Q: The target is 5-formyltetrahydrofolate cyclo-ligase: MEKSELRKQYKQKRKQLTEDEIRLRSLDLLRQLKETDVFENQVFHIFLPIEKRKEVFTWFFIEFLRMKGKTIVVSKCDFKTTTLEHFRLDKDTILKENHYGVPEPIEAKRVMPKELDVVFVPLLISDSNKYRVGYGKGFYDRFLAECREDVRTIGLNFFEPIDHITDVNSYDVSLSEVVFNSN

The starting minibinder is: MSKSDESDFFYLEPRVRKVLKELGFTEKQVNKFIRFVFYGEPLGKFEDEDSIGDKMFDVTFEVVDKSRKERQ

The two are predicted to dock like this:
Amino acid sequence: MEKSELRKQYKQKRKQLTEDEIRLRSLDLLRQLKETDVFENQVFHIFLPIEKRKEVFTWFFIEFLRMKGKTIVVSKCDFKTTTLEHFRLDKDTILKENHYGVPEPIEAKRVMPKELDVVFVPLLISDSNKYRVGYGKGFYDRFLAECREDVRTIGLNFFEPIDHITDVNSYDVSLSEVVFNSN
Amino acid sequence: MSKSDESDFFYLEPRVRKVLKELGFTEKQVNKFIRFVFYGEPLGKFEDEDSIGDKMFDVTFEVVDKSRKERQ
């Protein structure tokens, strides 16, 4: 199945989720990761959830990381260049929604991709080879290409991987790991 | 996910609250954490309770996991 069809299908599946289901599923993703060594790392990049897109409620991850004394990094989109800029999320960092309703840091300390140990990656669906379908602009593929070779990239999703994405291209970056809710 | 999963979320809140109270967390600590986890309210700024929050997450994970197994 091609990316465009998968995108339509899994956007629709995601729309069926309630806020309570999203929080419960998101909490389970964090529980699974706690059973791993991922939180032995120091510098974590994470996306802020877009409620309209029914994204993983990453605030659980953010507060958990804060309680562990980890460095938390978030991004601001540059739509002109289709790139991300990365900033520390400290307890006094101010977030403001952009035109699209996406929270973004203002007046925060810049972080370079090479500083990141772990990147939590948003996706709609993944496959058995850890390729993903996102929202289609290539922001994360460019971002991940700039990270260190040893960065841990962890996809967070509500749905089990499919077998195969048929139109993966040479610019697509596979993930190190994908964590998902089991049926 | 079914409607039963949504009902399970409301069922889990009192169980988590009970266990946290039994472990000696204060009403303020429990209320703040419950509102964050089960109602999506911001946790807010507090620094002196970081180790307390970690234990509250552990309890929550254990209760959620146990409840999932009991339904299978």
């Amino acid at each position: 199945m091609e990316k465009s069809e998968l995108r339509k299908q899994y956007k629709q599946k995601r729309k069926q989720l309630t806020e309570d289901e999203i929080r419960l599923r998101s909490l389970d993703l964090l529980r699974q990761l706690k059973e791993t060594d991922v939180f032995e790392n120091q510098v974590f990049h994470i996306f802020l959830p877009i409620e309209k897109r029914k994204e993983v409620f990453t605030w659980f991850f953010i507060e958990f990381l804060r309680m562990k004394g980890k460095t938390i990094v978030v991004s601001k989109c540059d739509f002109k260049t289709t790139t991300l800029e990365h900033f520390r999320l400290d307890k006094d960092t101010i977030l403001k929604e952009n035109h699209y309703g996406v929270p973004e840091p203002i007046e925060a300390k810049r972080v370079m991709p090479k500083e990141l140990d772990v990147v939590f990656v948003p996706l709609l669906i993944s496959d058995s080879n850890k390729y993903r379908v996102g929202y289609g602009k290539g922001f994360y593929d460019r971002f991940l290409a700039e990270c260190r070779e040893d960065v841990r990239t962890i996809g967070l999703n509500f749905f089990e991987p499919i077998d195969h994405i048929t139109d993966v291209n040479s610019y697509d970056v596979s993930l190190s790991e994908v964590v998902f809710n089991s049926n | 996910m079914s409607k039963s999963d949504e009902s399970d979320f409301f069922y889990l809140e009192p169980r988590v609250r009970k266990v946290l109270k039994e472990l000696g967390f204060t009403e303020k600590q429990v209320n703040k954490f419950i509102r964050f986890v089960f109602y999506g309210e911001p946790l807010g700024k507090f620094e002196d309770e970081d180790s307390i929050g970690d234990k509250m997450f552990d309890v929550t994970f254990e209760v959620v996991d146990k409840s999932r197994k009991e339904r299978q």

A: All structures and binding outcomes here are computational estimates, and none has been measured.

Q: Binder Leu43, in a loop, rests against target Glu63, and Asp58, in helix 3, forms a salt bridge with target Lys34. What does L43Q/D58Q do?

A: Predicted affinity decreases sharply, so the starting design remains the baseline. The variant has no reliable pose. Neutral glutamine cannot keep the salt bridge, which may matter, though the loop mutation could also be responsible.

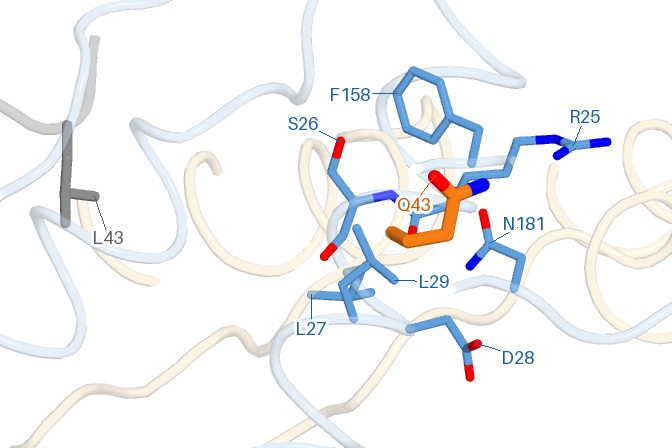
L43Q, with the variant overlaid on the earlier pose near target Arg25, Leu27 and Asp28; the old side chain is gray, the new one orange and target residues blue. Dashes in these pictures mark polar contacts in a single prediction; the text counts only contacts that most of the models share.

Q: How about V37I/D50N? Binder Val37, in helix 2, contacts target Phe60, while Asp50, in helix 3, only grazes target Met67.

A: Predicted affinity increases, and both mutations enter the baseline. Ile37 keeps Phe60 and also reaches target Leu27, while Asn50 has no consistent contact. Isoleucine's extra carbon plausibly fills space between the hydrophobic residues, but neither mutation is tested alone.

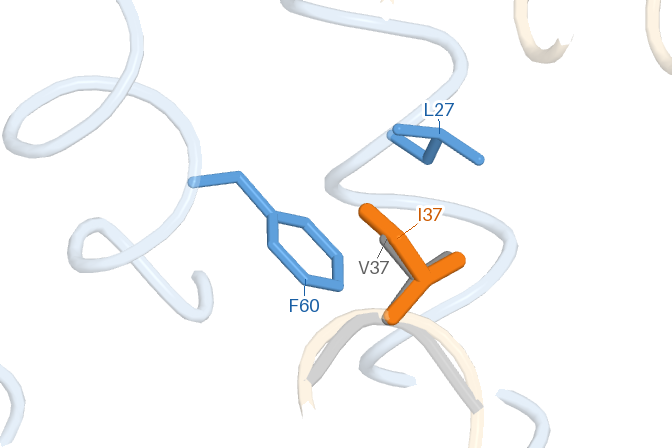
V37I beside target Leu27 and Phe60.

Q: Binder Phe9, in helix 1, lies against target Asp20 and Leu24, and Asp65, in helix 3, pairs with target Arg31. What follows from F9Q/D65H?

A: The baseline takes both, because predicted affinity increases. Gln9 brushes target Asp20 and Arg23, His65 lies against Arg31, and binder Leu12 picks up Leu24. Glutamine may suit its charged neighbours better than phenylalanine. Yet the salt bridges from binder position 65 and from binder Arg68 to target Asp28 both disappear, so contacts explain the gain poorly.

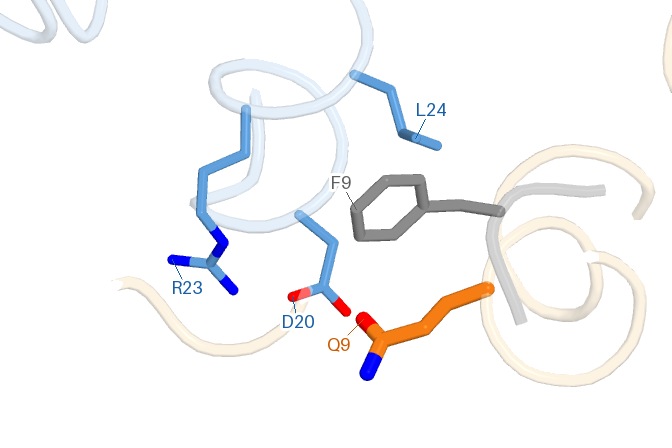
F9Q near target Asp20, Arg23 and Leu24.

Q: What about D48E/H65I? Binder Asp48, in a loop, has no lasting target contact, and His65 meets target Arg31.

A: Predicted affinity decreases, and neither is kept. Glu48 stays clear of the target and Ile65 still touches Arg31. Despite new contacts elsewhere, binder Phe57 loses target Glu63 and binder Phe61 loses target Phe64, perhaps because helix 3 sits differently.

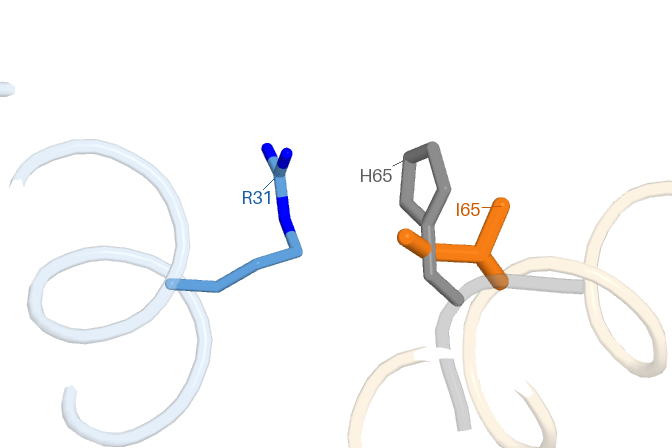
H65I next to target Arg31.

Q: Binder Tyr39, in helix 2, skims target Arg23, while binder Phe57, in helix 3, nestles against target Glu63, Phe64 and Met67. How does Y39E/F57V fare?

A: There is a large decrease in predicted affinity, and the baseline stands. No dependable pose emerges. Valine is probably too short to replace the ring against Phe64 and Met67, although the new charge at 39 may contribute.

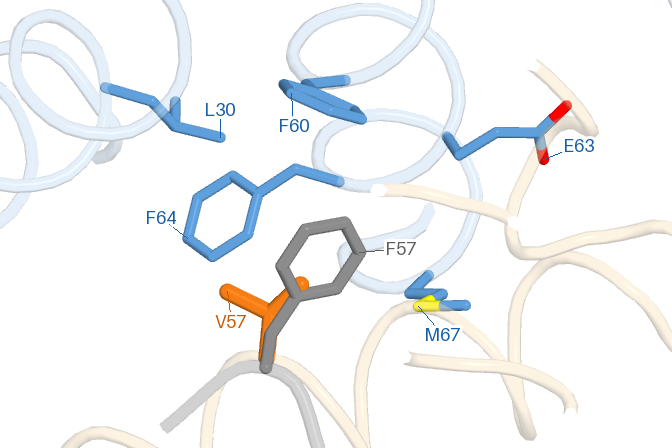
F57V, with the variant overlaid on the earlier pose, near target Glu63, Phe64 and Met67.

Q: D54G/F57L puts leucine at that same site and replaces binder Asp54, the helix 3 partner of target Lys68. What happens?

A: Predicted affinity decreases steeply, so the pair is dropped. The binder's placement is uncertain. Leucine lacks phenylalanine's broad, flat face, while glycine cannot form the salt bridge and tends to destabilize helices. Either could be the cause.

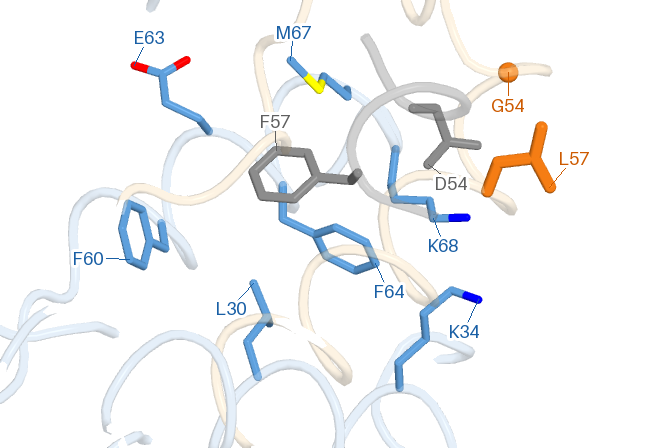
F57L and D54G, with the variant overlaid on the earlier pose, near target Phe64, Met67 and Lys68.

Q: And F38W/Y39F, in helix 2? Binder Phe38 hydrogen-bonds through its backbone to target Arg23, which Tyr39 touches lightly.

A: This brings a large decrease in predicted affinity and is set aside. Both Arg23 contacts survive, but binder Ile37 loses target Leu27 and binder Phe61 loses target Phe64. Bulky tryptophan may disturb that packing, and new contacts from binder Asp8 and Asp54 apparently do not compensate.

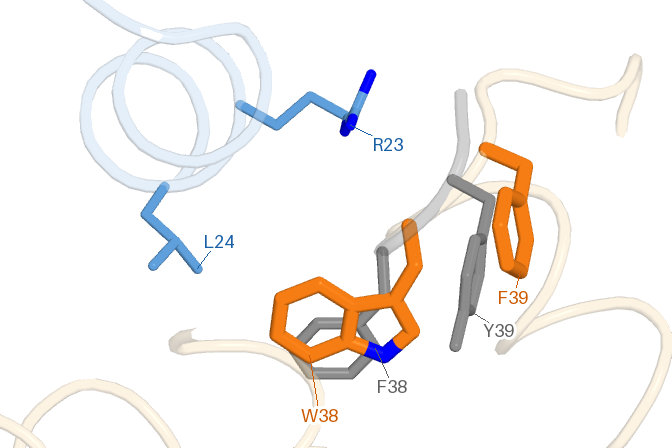
F38W and Y39F beside target Arg23 and Leu24.

Q: Binder Phe36, in helix 2, sits against target Trp59, Phe60 and Glu63. Phe61, in helix 3, spans target Leu27, Leu30, Arg31, Lys34 and Phe64. What comes of F36Y/F61R?

A: Predicted affinity decreases greatly, leaving the baseline as it is. No trustworthy pose is found. Arginine would bring positive charge into a greasy patch flanked by Arg31 and Lys34, and tyrosine's hydroxyl may be hard to accommodate.

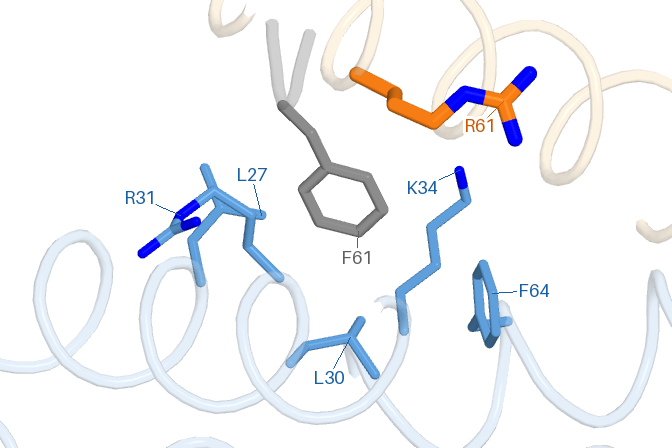
F61R, with the variant overlaid on the earlier pose, near target Leu27, Leu30, Arg31 and Lys34.

Q: What does Q9I/V64N do? Binder Gln9 grazes target Asp20 and Arg23, and Val64, in helix 3, contacts target Leu27.

A: It is discarded after a large decrease in predicted affinity. The binder adopts a different pose, in which neither new residue holds a contact. Polar asparagine is probably a poor partner for Leu27, though the rearrangement makes blame hard to assign.

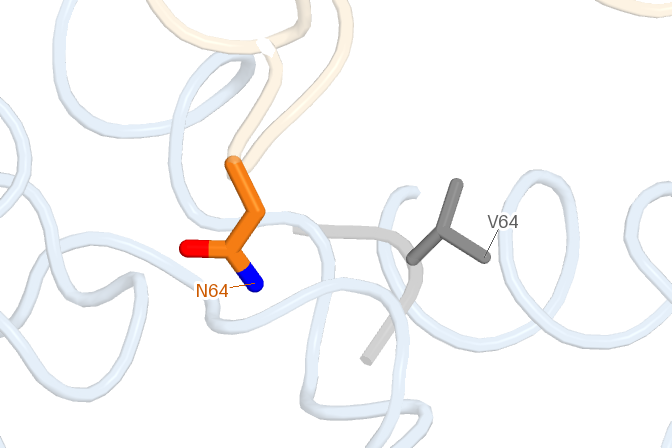
V64N, with the old binder overlaid on the new pose and no target residue close enough to draw.

Q: F36I/D54W changes the binder's ring against target Trp59, Phe60 and Glu63, along with its salt bridge to target Lys68. What is the result?

A: Predicted affinity decreases heavily, and neither carries forward. The pose is unreliable. Isoleucine may cover the target's aromatic pair poorly, while tryptophan replaces a complementary charge with bulk.

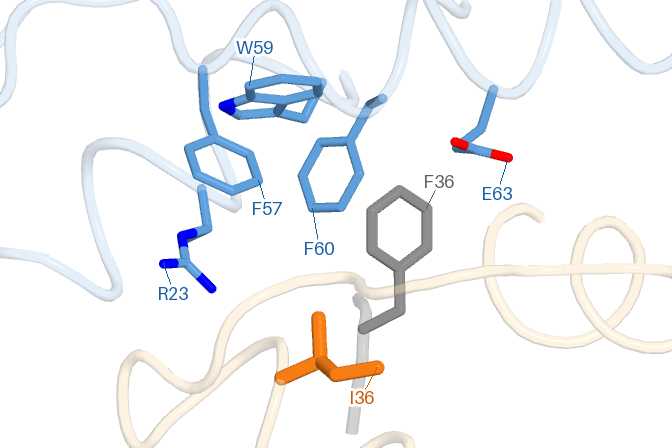
F36I near target Trp59, Phe60 and Glu63.

Q: How about F36L/H65S, with leucine at that aromatic pair and serine where binder His65 meets target Arg31?

A: The decrease in predicted affinity is large, so the baseline holds. Leu36 retains target Phe60 and Glu63 but loses Trp59, and Ser65 has no stable contact. The binder's loop gains contacts through Pro42 and Leu43, while its Phe57 and Phe61 each lose one. The smaller side chains probably leave the interface less well filled.

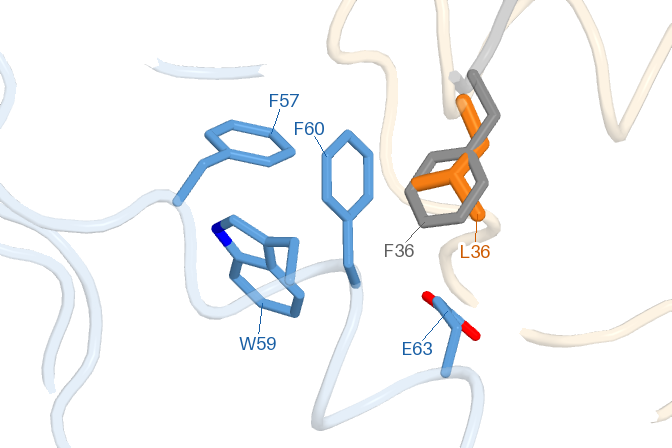
F36L beside target Trp59, Phe60 and Glu63.

Q: Q9S/H65W shrinks the binder residue skimming target Asp20 and Arg23 and enlarges the one against target Arg31. Where does that lead?

A: To a large decrease in predicted affinity, and both are left behind. The pose shifts: Ser9 has no regular partner, and Trp65 lands on target Glu19, Arg23, Phe57 and Phe60. The large ring may favor another patch at the expense of the original fit.

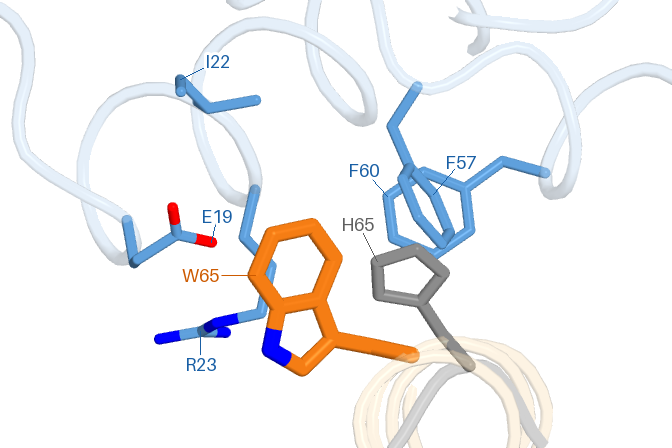
H65W, with the old binder overlaid on the new pose, near target Glu19, Arg23, Phe57 and Phe60.

Q: Binder Asp5, in helix 1, has no consistent contact, and Phe38 offers its backbone to target Arg23. What about D5E/F38M?

A: Predicted affinity decreases, so the baseline is unchanged. Met38 preserves the backbone hydrogen bond, but the longer Glu5 reaches target Glu21, where like charges may repel. Binder Phe61 also loses target Leu27, though other contacts form, including binder Arg68's salt bridge with target Asp28.

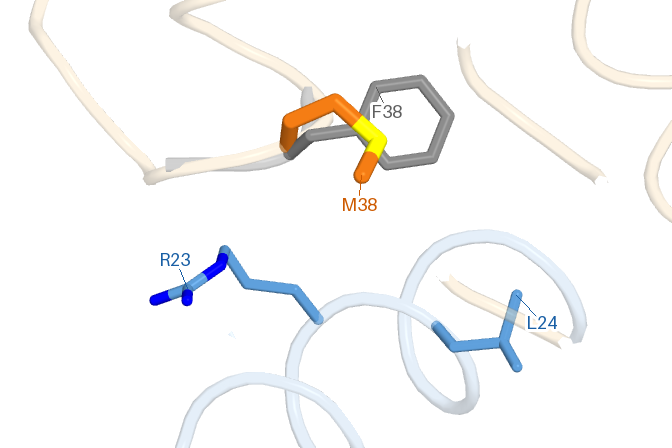
F38M near target Arg23 and Leu24.

Q: In helix 3, binder Gly53 hardly reaches target Met67, while Phe61 covers target Leu27, Leu30, Arg31, Lys34 and Phe64. How does G53L/F61M fare?

A: Predicted affinity increases, making this the new baseline. Leu53 settles against Met67, as does binder Asp54, and binder Asn50 hydrogen-bonds to Met67's backbone. Met61 keeps all the ring's partners except Phe64. Leucine plausibly adds hydrophobic contact and steadies the helix while flexible methionine fits its patch, but their contributions cannot be separated.

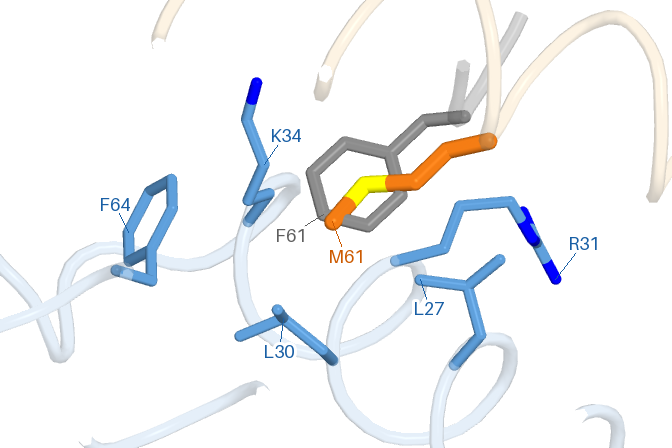
F61M among target Leu27, Leu30, Arg31, Lys34 and Phe64.

Q: What follows from F36D/F57M? Binder Phe36 lies on target Trp59, Phe60 and Glu63, and binder Phe57 on target Leu30, Phe64 and Met67.

A: Predicted affinity decreases drastically, and the variant is dropped. Its pose cannot be trusted. Aspartate would put negative charge beside Glu63 and two aromatic rings, which may be costly regardless of how methionine performs at 57.

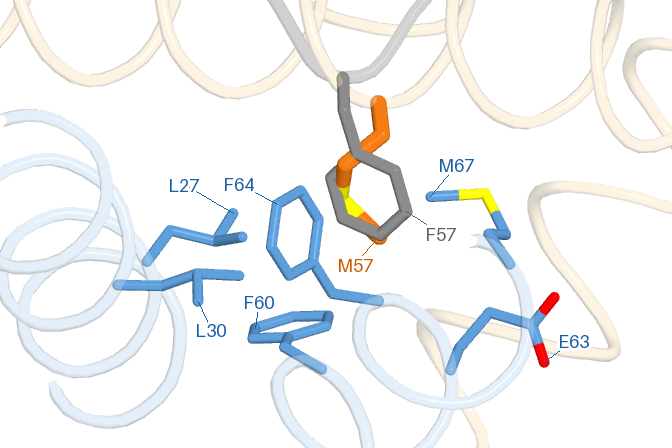
F57M near target Leu30, Phe64 and Met67.

Q: And I37H/L53N? Binder Ile37 bridges target Leu27 and Phe60, and Leu53 rests on target Met67.

A: Neither is adopted, as predicted affinity decreases by a wide margin. No clear pose forms. Both mutations bring polar groups to hydrophobic surfaces, where they would probably give up water without finding hydrogen-bond partners.

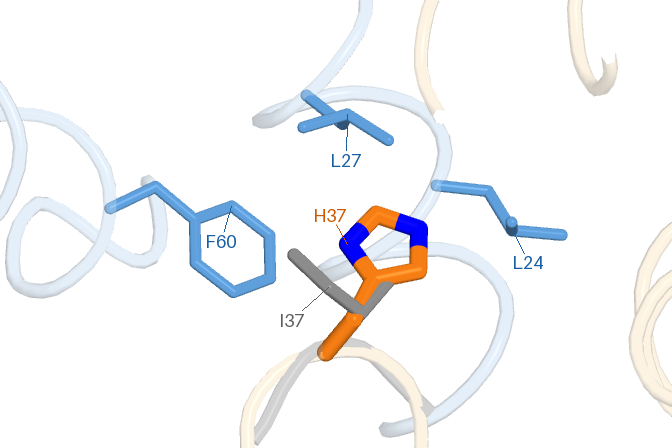
I37H, with the variant overlaid on the earlier pose, near target Leu24, Leu27 and Phe60.

Q: Binder Asp5 now lies near the like-charged target Glu21, and Phe36 still meets target Trp59, Phe60 and Glu63. What does D5T/F36V do?

A: A large decrease in predicted affinity rules it out, and the pose is doubtful. Threonine removes a possible repulsion, so the likelier cause is valine, which offers far less surface than the ring.

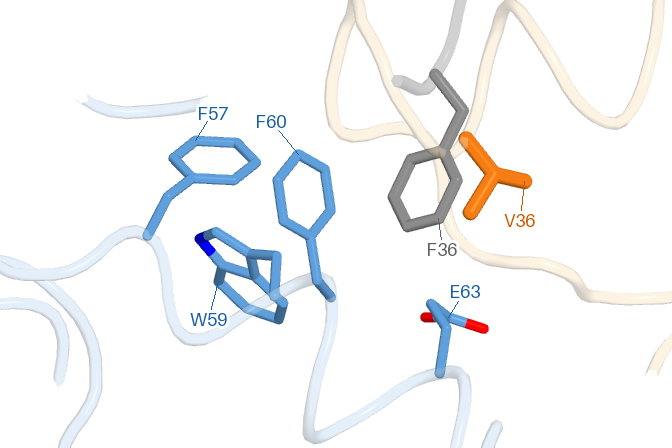
F36V beside target Trp59, Phe60 and Glu63.

Q: Binder Asp8, in helix 1, is also near target Glu21, and His65 lies against target Arg31. How about D8L/H65D?

A: Predicted affinity decreases, and the baseline stays. Leu8 contacts target Leu24, but Asp65 does not recover its earlier salt bridge, and binder Val64 loses target Leu27. Weaker packing along this end of helix 3 may outweigh new contacts from binder Leu8, Asp54 and Phe57.

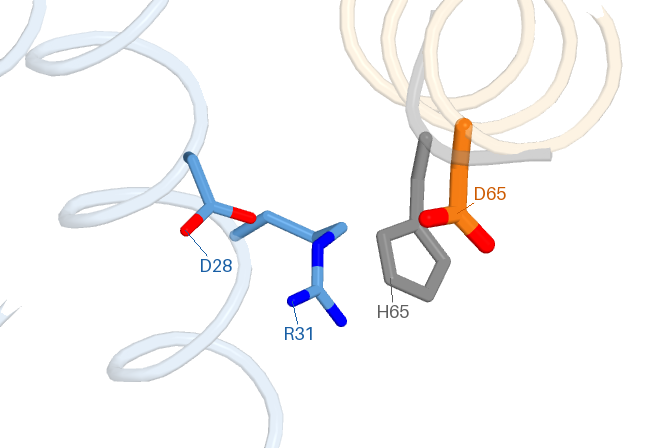
H65D near target Asp28 and Arg31.

Q: Which design comes out best overall?

A: The one carrying F9Q/V37I/D50N/G53L/F61M/D65H, with a large increase in predicted affinity over the start and a confidently modelled interface: MSKSDESDQFYLEPRVRKVLKELGFTEKQVNKFIRFIFYGEPLGKFEDENSILDKMFDVTMEVVHKSRKERQ

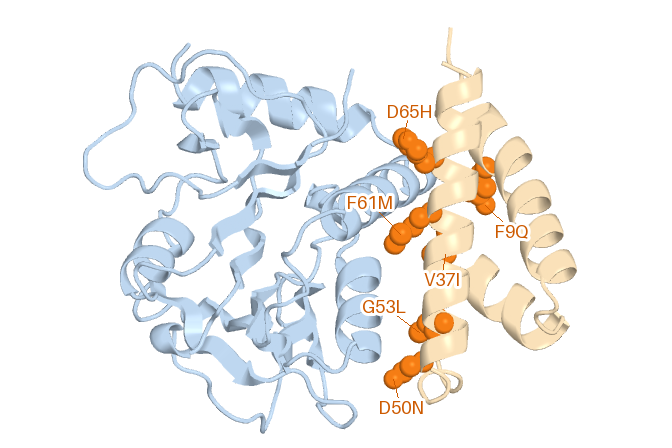
The final complex, with the target pale blue, the binder pale orange and side chains that differ from the start as orange spheres.

Q: What does this target want from a binder?

A: The predictions favor hydrophobic coverage by helices 2 and 3, though mutations always come in pairs, so single-position preferences are inferences. Phenylalanine appears best at binder position 36, against target Trp59 and Phe60, and at 57, against target Leu30, Phe64 and Met67. Every variant replacing either has far lower predicted affinity. Nonpolar side chains complete the patch: binder Ile37 on target Leu27 and Phe60, Leu53 on Met67, Met61 on Leu27 and Leu30, and Val64 on Leu27.

Around the rim, the predictions favor keeping binder Asp54 and Asp58 opposite target Lys68 and Lys34, His65 against target Arg31, Gln9 near target Asp20, and Phe38 with its backbone bond to target Arg23. They argue against shrinking the rings at 36 and 57, putting polar or charged groups on the hydrophobic patch, and introducing tryptophan at binder positions 38, 54 or 65.